# Fitting a nanobody to the helices and loops of Mce2R

A leucine on one helix of the target sits amid a cluster of hydrophobic nanobody side chains, with an aromatic patch to one side and a polar loop to the other. The target is Mce2R, an HTH-type transcriptional regulator from Micromonosporaceae.

Target sequence: MPWATLPGMAFVPVTRASVSDLVFGQLRDAIVSGTYRTDDTLPGERELATTFQVNRHAVREALRRLQQLGLVRISQGGATRVLNWRVHAGLDLALSLVRSGDVLPVATLVRDMMDMRACIGVDAARLCARRADDAARRRIVRAVEEFADLAPDLTAMGEANIAVWRLILDGCGNTAYLLAFNSLVAGALAVAEVPPQRRATELLDVTGHRRLASAIADGRDVEAAEEARSLLTAALTAPTRKDSRA

Starting nanobody: QVQLQESGGGLVQAGGSLRLSCTTSGRTFNTTLDSWFRQAPGEEREFVGAITRSGSTEYYADSVKGRFTISRDNAKNTFYLQMNSLKTEDTAVYYCAAWVLNPDAKPKFKFYWGQGTQVTVSS

Structure prediction before any mutation:
């Protein structure tokens, strides 16, 4: 059991990782805001370390993370060039910005991610109705009934709802949809910007979920898509006071 | 340009609480990050915590997570470090710092320090 613990990498450099997170976030935001423009060269590692008052390892790690997101390219000589993020970055940049960004309205990013979740989930329901085997269809029906039995406990329903959709995504036979949906759901949960209380209209629509499950079970793909759309585009309720920041 | 002044340091018993303040002055560019560092005798200066300008994100060193909270009052140009459940290991000079981003400068990021305030936690 103690041997299974990572050998200090997660713990010993945790302070450097936290400082690396700071450096990463500051540079990411400066690039996304346009303060560093496409084709600018960032200062070198030593200069950045001096500027941020951090060790060079923290800077190097931050730059590597920026490159992984498509925000910079690090050359063989160590020069770091800013990329056009609108061309080179993907969905993981949006998730990073919702989690810790300071340059775009979080509400706008969350709304855009919820639109994408709806787009993917609607077509996944259609494909699931066409493609799922009988065992998968029965699992989906059972999962919806278990979810329905939790009403009106929004927290429990939120967790069970994720399980329902994972089964639908598994049954849809599109790996890209499955992976994208997982990222959007995990991102929303990680930042708590869409807690179950904000999804009450969606989650408490037990009858709608039963219609979705029935359409999938019967292979009624157009109706499955229509029911999924109604659920996944349900209006979010107003934010609670727990997220107020001074 | 940016000037920082800490206040609120002092002597406190272990288990107690203390609130540090950092008042900022100066102008021309927005601070992107307000932060706290500390330095114990014979040790290197270490990061304690930080908060973004909007307050959207807070960062903490593992040694203080759950015990210390950073906050800000933009109307007073002041940010704070609330220190609870203090331990003798928290004894240090505490420095506030600000990261300032100026798109027209080279380098564009600049780091400003306060003068430090002593915090002593007695057993």
């Amino acid at each position: 059991m103690p041997w299974a613990t990572l050998p200090g990498m997660a713990f010993v450099p945790v302070t450097r990782a936290s400082v690396s997170d700071l450096v990463f976030g500051q540079l990411r935001d400066a690039i996304v805001s346009g303060t560093y423009r496409t084709d600018d060269t960032l200062p070198g590692e030593r200069e950045l370390a001096t500027t941020f008052q951090v060790n060079r390892h923290a800077v190097r790690e931050a730059l590597r993370r920026l490159q992984q997101l498509g925000l910079v390219r690090i050359s063989q000589g160590g020069a770091t060039r800013v990329l056009n993020w609108r061309v080179h970055a993907g969905l993981d940049l949006a998730l990073s910005l919702v989690r810790s960004g300071d340059v775009l309205p979080v509400a706008t990013l969350v709304r855009d991610m919820m639109d994408m979740r709806a787009c993917i989930g609607v077509d996944a329901a259609r494909l699931c109705a066409r493609r799922a085997d009988d065992a998968a269809r029965r699992r989906i029906v059972r999962a919806v009934e278990e979810f329905a039995d939790l009403a009106p406990d929004l927290t429990a329903m939120g967790e069970a709802n994720i399980a329902v959709w994972r089964l639908i995504l598994d049954g849809c036979g599109n790996t890209a949809y499955l992976l994208a949906f997982n990222s959007l759901v995990a991102g929303a949960l990680a930042v708590a910007e869409v807690p179950p209380q904000r999804r009450a209209t969606e989650l408490l629509d037990v009858t709608g979920h039963r219609r979705l499950a029935s359409a999938i079970a019967d292979g009624r793909d157009v109706e499955a898509a229509e029911e999924a759309r109604s659920l996944l585009t349900a209006a979010l309720t107003a934010p609670t006071r727990k997220d107020s920041r001074a | 340009q940016v000037q920082l002044q800490e206040s609120g340091g002092g002597l406190v018993q272990a288990g107690g609480s203390l609130r540090l303040s950092c008042t900022t002055s100066g102008r021309t560019f927005n601070t992107t990050l307000d932060s706290w560092f500390r330095q114990a005798p014979g040790e290197e200066r270490e990061f304690v915590g930080a908060i973004t300008r909007s307050g959207s994100t807070e960062y903490y060193a593992d040694s203080v997570k759950g015990r210390f909270t950073i906050s800000r009052d933009n109307a007073k140009n002041t940010f704070y470090l609330q220190m609870n459940s203090l331990k003798t290991e928290d004894t240090a000079v505490y420095y506030c710092a600000a990261w300032v981003l100026n798109p027209d400068a080279k380098p564009k990021f600049k780091f400003y320090w306060g003068q430090g305030t002593q915090v002593t936690v007695s057993s």

All structures and binding effects here are computed, and would take experiments to confirm. Residues are numbered sequentially along each chain, with no antibody scheme. Each round tests a mutation against the template, meaning the best design so far.

## CDR2 and the surface around Leu22

Round 1 makes T57D in CDR2, and predicted affinity falls. The binder's Thr57 rests against target Ser100 and hydrogen-bonds to its backbone, whereas aspartate only grazes Arg99 and Ser100. Giving up that fit for a charge with no firm partner probably explains the loss, and Thr57 stays.

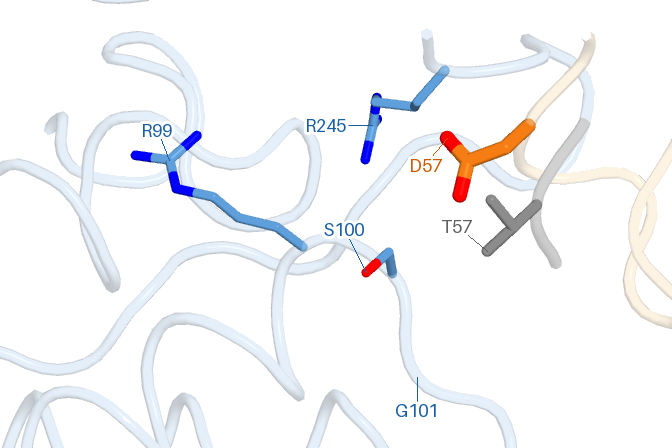
T57D beside target Arg99, Ser100 and Gly101, with the old side chain in gray, the new one in orange and target residues in blue. Here and below, any dashes link polar atoms that lie close in one sampled model; the text follows the consensus of the predictions, so the two can differ.

With A50S, also in CDR2, predicted binding is essentially unchanged. Alanine and serine both sit against target Leu22, so there seems to be room for a hydroxyl but no reward for it. The template keeps alanine.

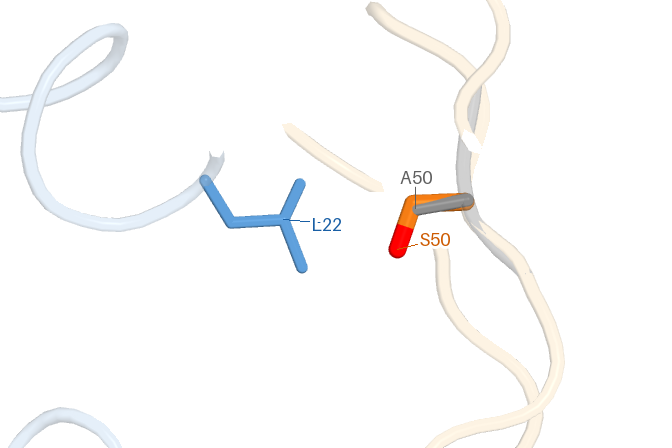
A50S next to target Leu22.

L33F, in CDR1, reduces predicted binding. Phenylalanine keeps the leucine's contact with target Leu22 and reaches Gln26 as well. Elsewhere, however, binder Trp99 comes off Leu22, Thr57 no longer lies against Ser100, and the backbone of Ser54 loses its hydrogen bond to target Asp102. The larger ring may be nudging the nanobody out of position, and Leu33 is retained.

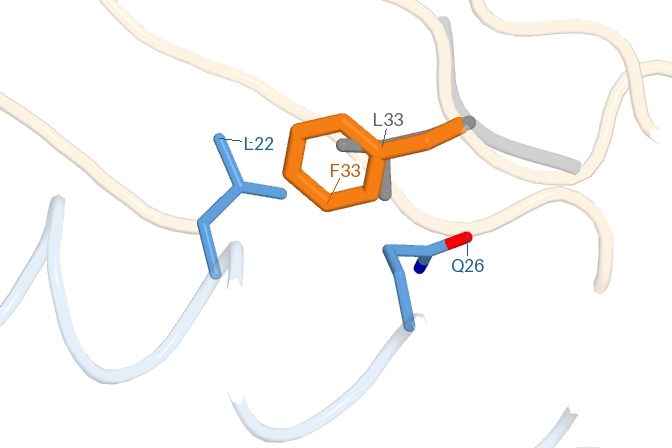
L33F with target Leu22 and Gln26.

## CDR3 and the aromatic patch

Round 4 tries P107E, and predicted affinity holds about level. The proline only brushes target Glu47 and Thr51. Glutamate brings a like charge near Glu47, which might be tolerated because water screens charges at the rim of an interface. The mutation is not kept.

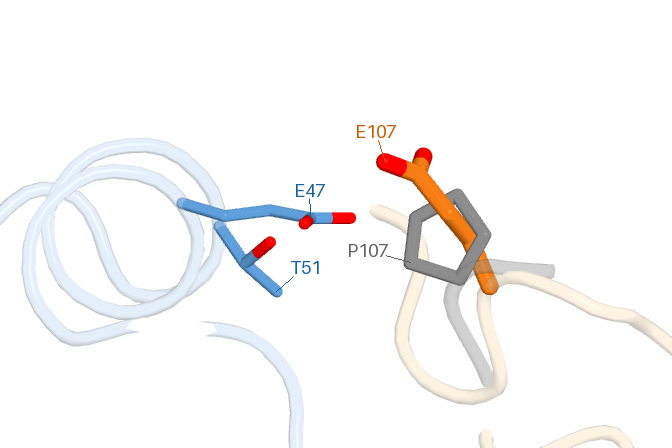
P107E near target Glu47 and Thr51.

F109I makes little difference to predicted binding. The binder's phenylalanine spreads across target Gln26, Leu27, Ala30, Tyr36 and Phe52, while isoleucine holds on to Tyr36 alone. The rest of CDR3 may compensate: Pro103 settles against target Thr35, and Lys108 gains a hydrogen bond to the Thr35 backbone and a salt bridge to target Asp40. With no net gain, Phe109 remains.

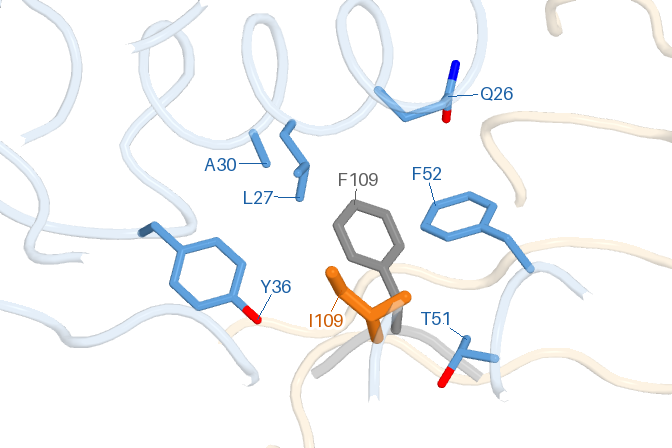
F109I among target Gln26, Leu27, Ala30, Tyr36 and Phe52.

## CDR2 along the Asp102 loop

Round 6 makes S56R, and predicted affinity rises. The binder's serine hydrogen-bonds to target Asp102 and the backbone of Gly101. Arginine gives up the Asp102 bond and instead engages the backbone of Val98, Arg99 and Gly101. Its long reach and donor-rich tip likely suit the carbonyl oxygens exposed where the target helix ends. S56R joins the template.

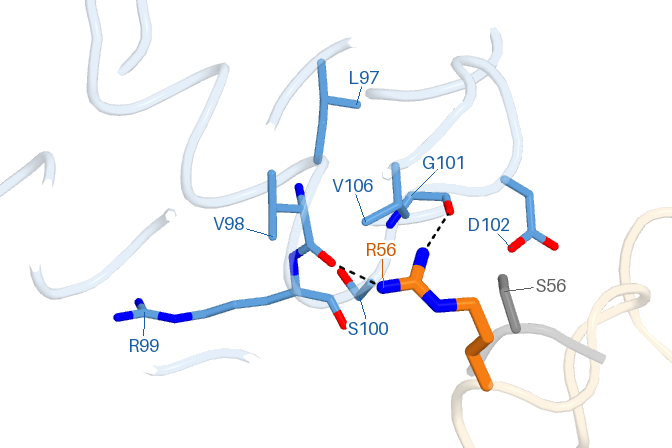
S56R alongside the target stretch from Leu97 to Asp102.

Predicted binding is reduced by S54D. Binder Ser54 hydrogen-bonds to target Asp102 through both backbone and side chain. Aspartate still touches Asp102 but loses those bonds and sets one negative charge against another, the likely cause of the drop. Binder Lys108 also loses contact with target Thr35. Serine stays.

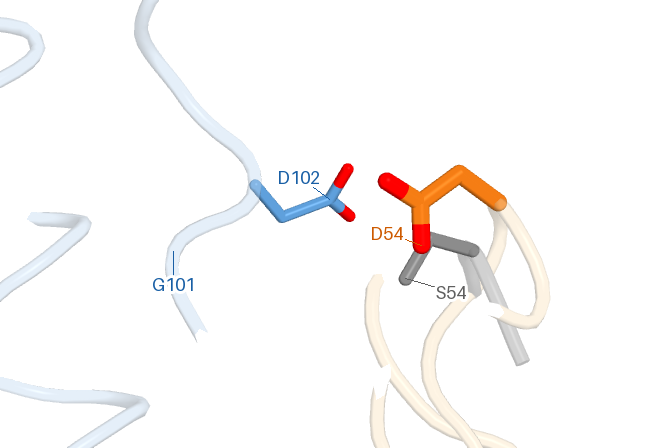
S54D beside target Gly101 and Asp102.

## The periphery of CDR1

F29D improves predicted binding in round 8. Neither phenylalanine nor aspartate makes a lasting contact with the target from this position, so the contacts do not explain the result. An effect on the shape of CDR1 or on overall charge is possible. The template now carries S56R+F29D.

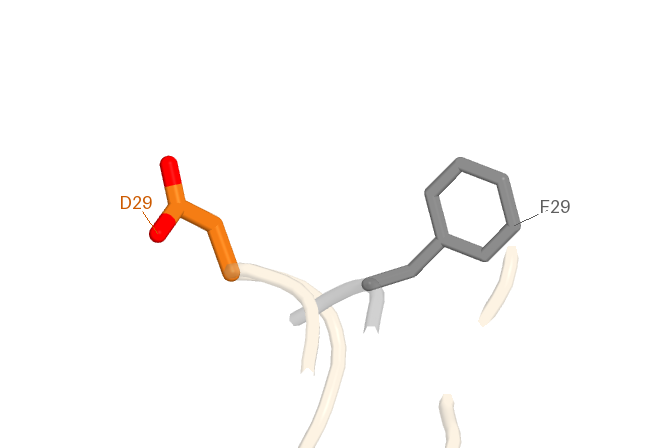
F29D, with the old binder overlaid on the new pose and no target residue near enough to draw.

## The CDR2 tip facing Asp102

Round 9 tests S54D on this updated template, and predicted affinity falls again. As before, serine's hydrogen bonds to target Asp102 give way to a close pairing of like charges. Binder Arg53 trades its backbone hydrogen bond to Asp102 for a salt bridge, and Arg56 picks up a bond to the backbone of target Arg99, a contact that comes and goes between models. These shifts apparently cannot cover the cost, and the mutation is dropped.

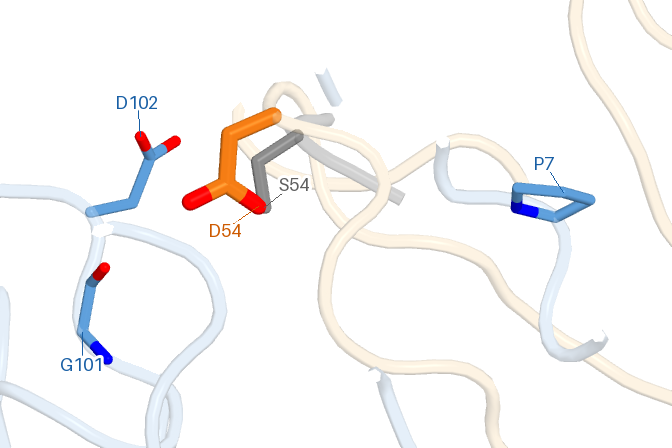
S54D with target Pro7, Gly101 and Asp102.

## The base of CDR3

With W99L, predicted affinity rises. The binder's tryptophan lies against target Leu22, Gln26 and Phe52, and leucine keeps Gln26 and Phe52 while letting go of Leu22. In CDR2, Arg56 gains its bond to the target Arg99 backbone. A smaller hydrophobic side chain may let the nanobody seat more comfortably, even though it covers less surface. W99L is carried forward.

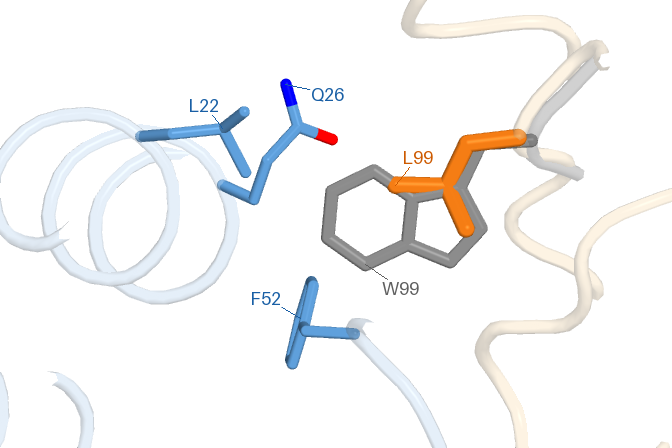
W99L against target Leu22, Gln26 and Phe52.

## The CDR2 turn and the flanks of CDR3

S54G leaves predicted binding about where it was. Glycine lacks the hydroxyl that bonds to target Asp102, but the hydrogen bond from the binder's backbone survives. Arg56 loses its link to target Arg99. The serine hydroxyl thus looks dispensable, though the template keeps it.

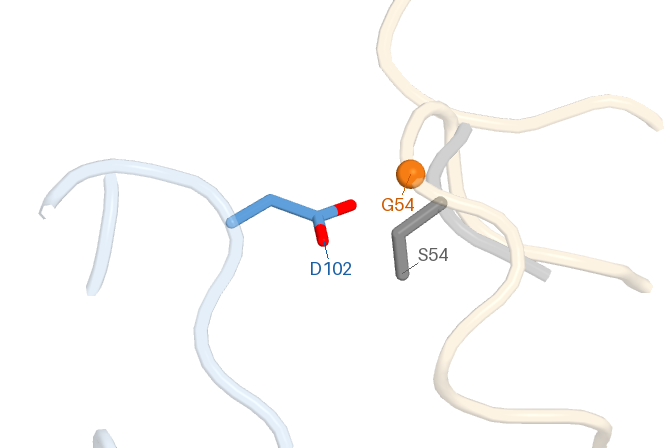
S54G next to target Asp102.

Round 12 makes G55I, with no real change in predicted affinity. Glycine has no stable target contact here, and isoleucine merely skims target Val14. The added bulk seems to find little to hold, and Gly55 stays.

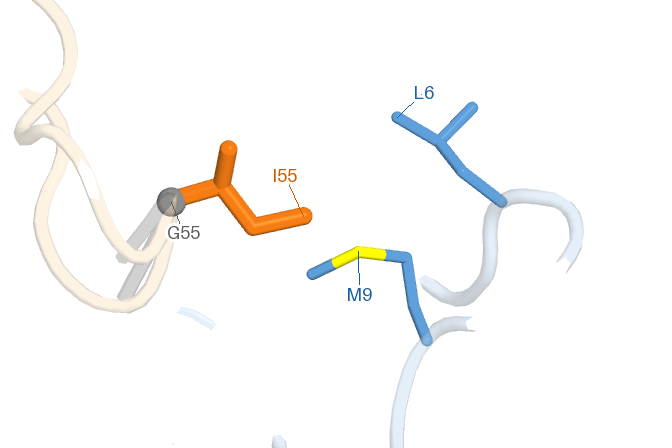
G55I with target Leu6 and Met9.

Predicted binding is also steady after P103Q in CDR3. Proline and glutamine alike make only glancing contact with target Thr35. Nearby, binder Pro107 moves against target Thr35 and Tyr36 as Lys108 leaves Tyr36, which may be an even trade. The template is left as it is.

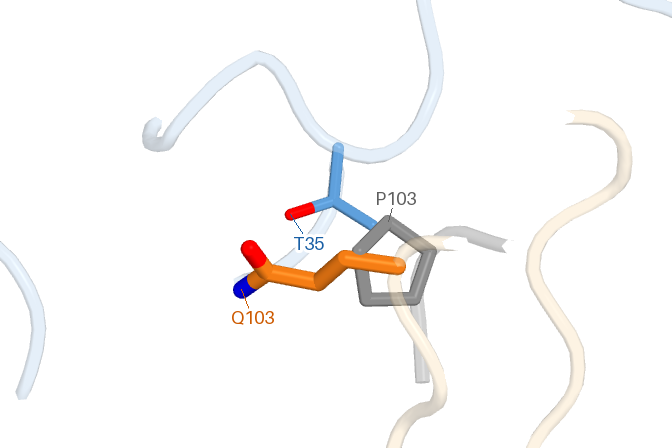
P103Q near target Thr35.

Back in CDR2, S54R has no clear effect on predicted affinity. Arginine preserves the hydrogen bond from the binder's backbone to target Asp102, lies against that residue and bonds to its backbone, but forms no salt bridge. Binder Thr52 gains contact with Asp102 and Thr57 bonds to the target Ser100 backbone, while Arg56 loses its bond to target Arg99. Ser54 stays. Since serine, glycine and arginine all fare similarly, aspartate's penalty probably comes from its charge or the lost backbone bond more than from its size.

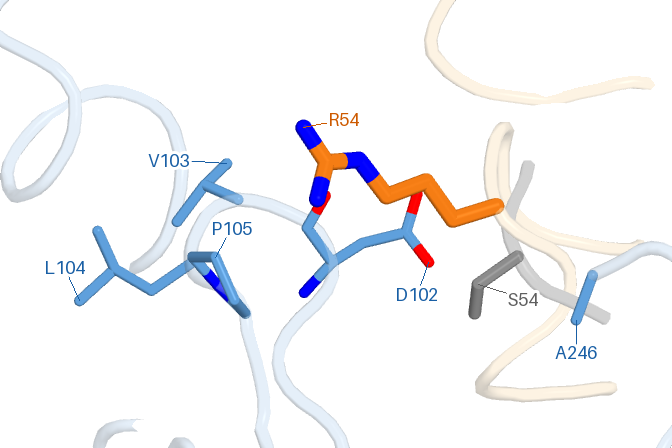
S54R beside target Asp102, Val103, Leu104 and Pro105.

F111I, in CDR3, leaves predicted binding roughly unchanged. Phenylalanine rests on target Phe52 and Gln53, whereas isoleucine scarcely reaches Thr51 and Gln53. No new contacts account for this tolerance, so the ring may simply contribute little. The mutation is not adopted.

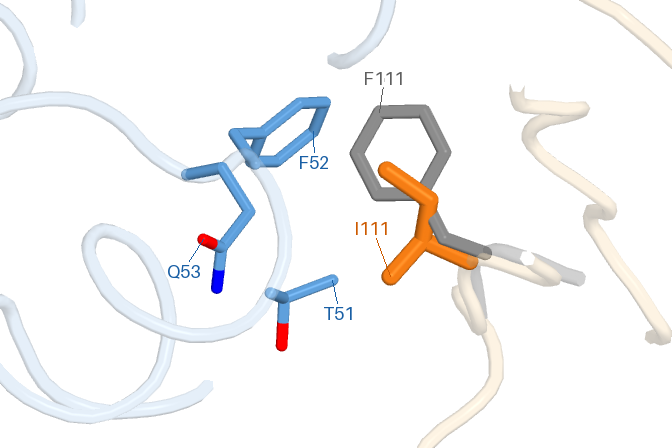
F111I with target Thr51, Phe52 and Gln53.

## What Mce2R wants from a binder

The best design is F29D+S56R+W99L. Its predicted binding is far better than that of the starting nanobody, and its interface is modelled with confidence.

Final sequence: QVQLQESGGGLVQAGGSLRLSCTTSGRTDNTTLDSWFRQAPGEEREFVGAITRSGRTEYYADSVKGRFTISRDNAKNTFYLQMNSLKTEDTAVYYCAALVLNPDAKPKFKFYWGQGTQVTVSS

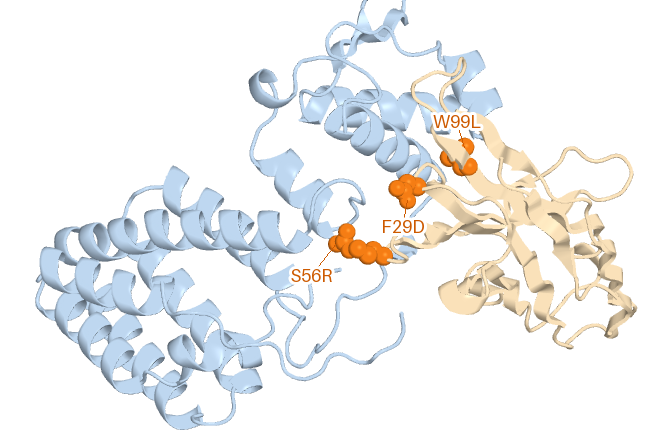
The final complex, with the target in pale blue, the binder in pale orange and the side chains at F29D, S56R and W99L as orange spheres.

The predictions favor a hydrophobic center without excess bulk. Binder Leu33, Phe47 and Tyr59 surround target Leu22, Thr32 hydrogen-bonds to Gln26, and Leu99 meets Gln26 and Phe52. Leucine is preferred to the aromatic tested at both positions 33 and 99. Binder Phe109 and Phe111 cover the patch around target Tyr36, Phe52 and Gln53, although either one can become isoleucine at little predicted cost.

Along the polar loop, the models favor hydrogen-bond donors: arginine at binder position 56 to reach the target backbone, and a residue at 54 that keeps its own backbone bonded to Asp102. Away from the contacts, they prefer aspartate to phenylalanine at position 29, for reasons that remain unclear. They disfavor aspartate at positions 54 and 57, where it costs hydrogen bonds to the target loop.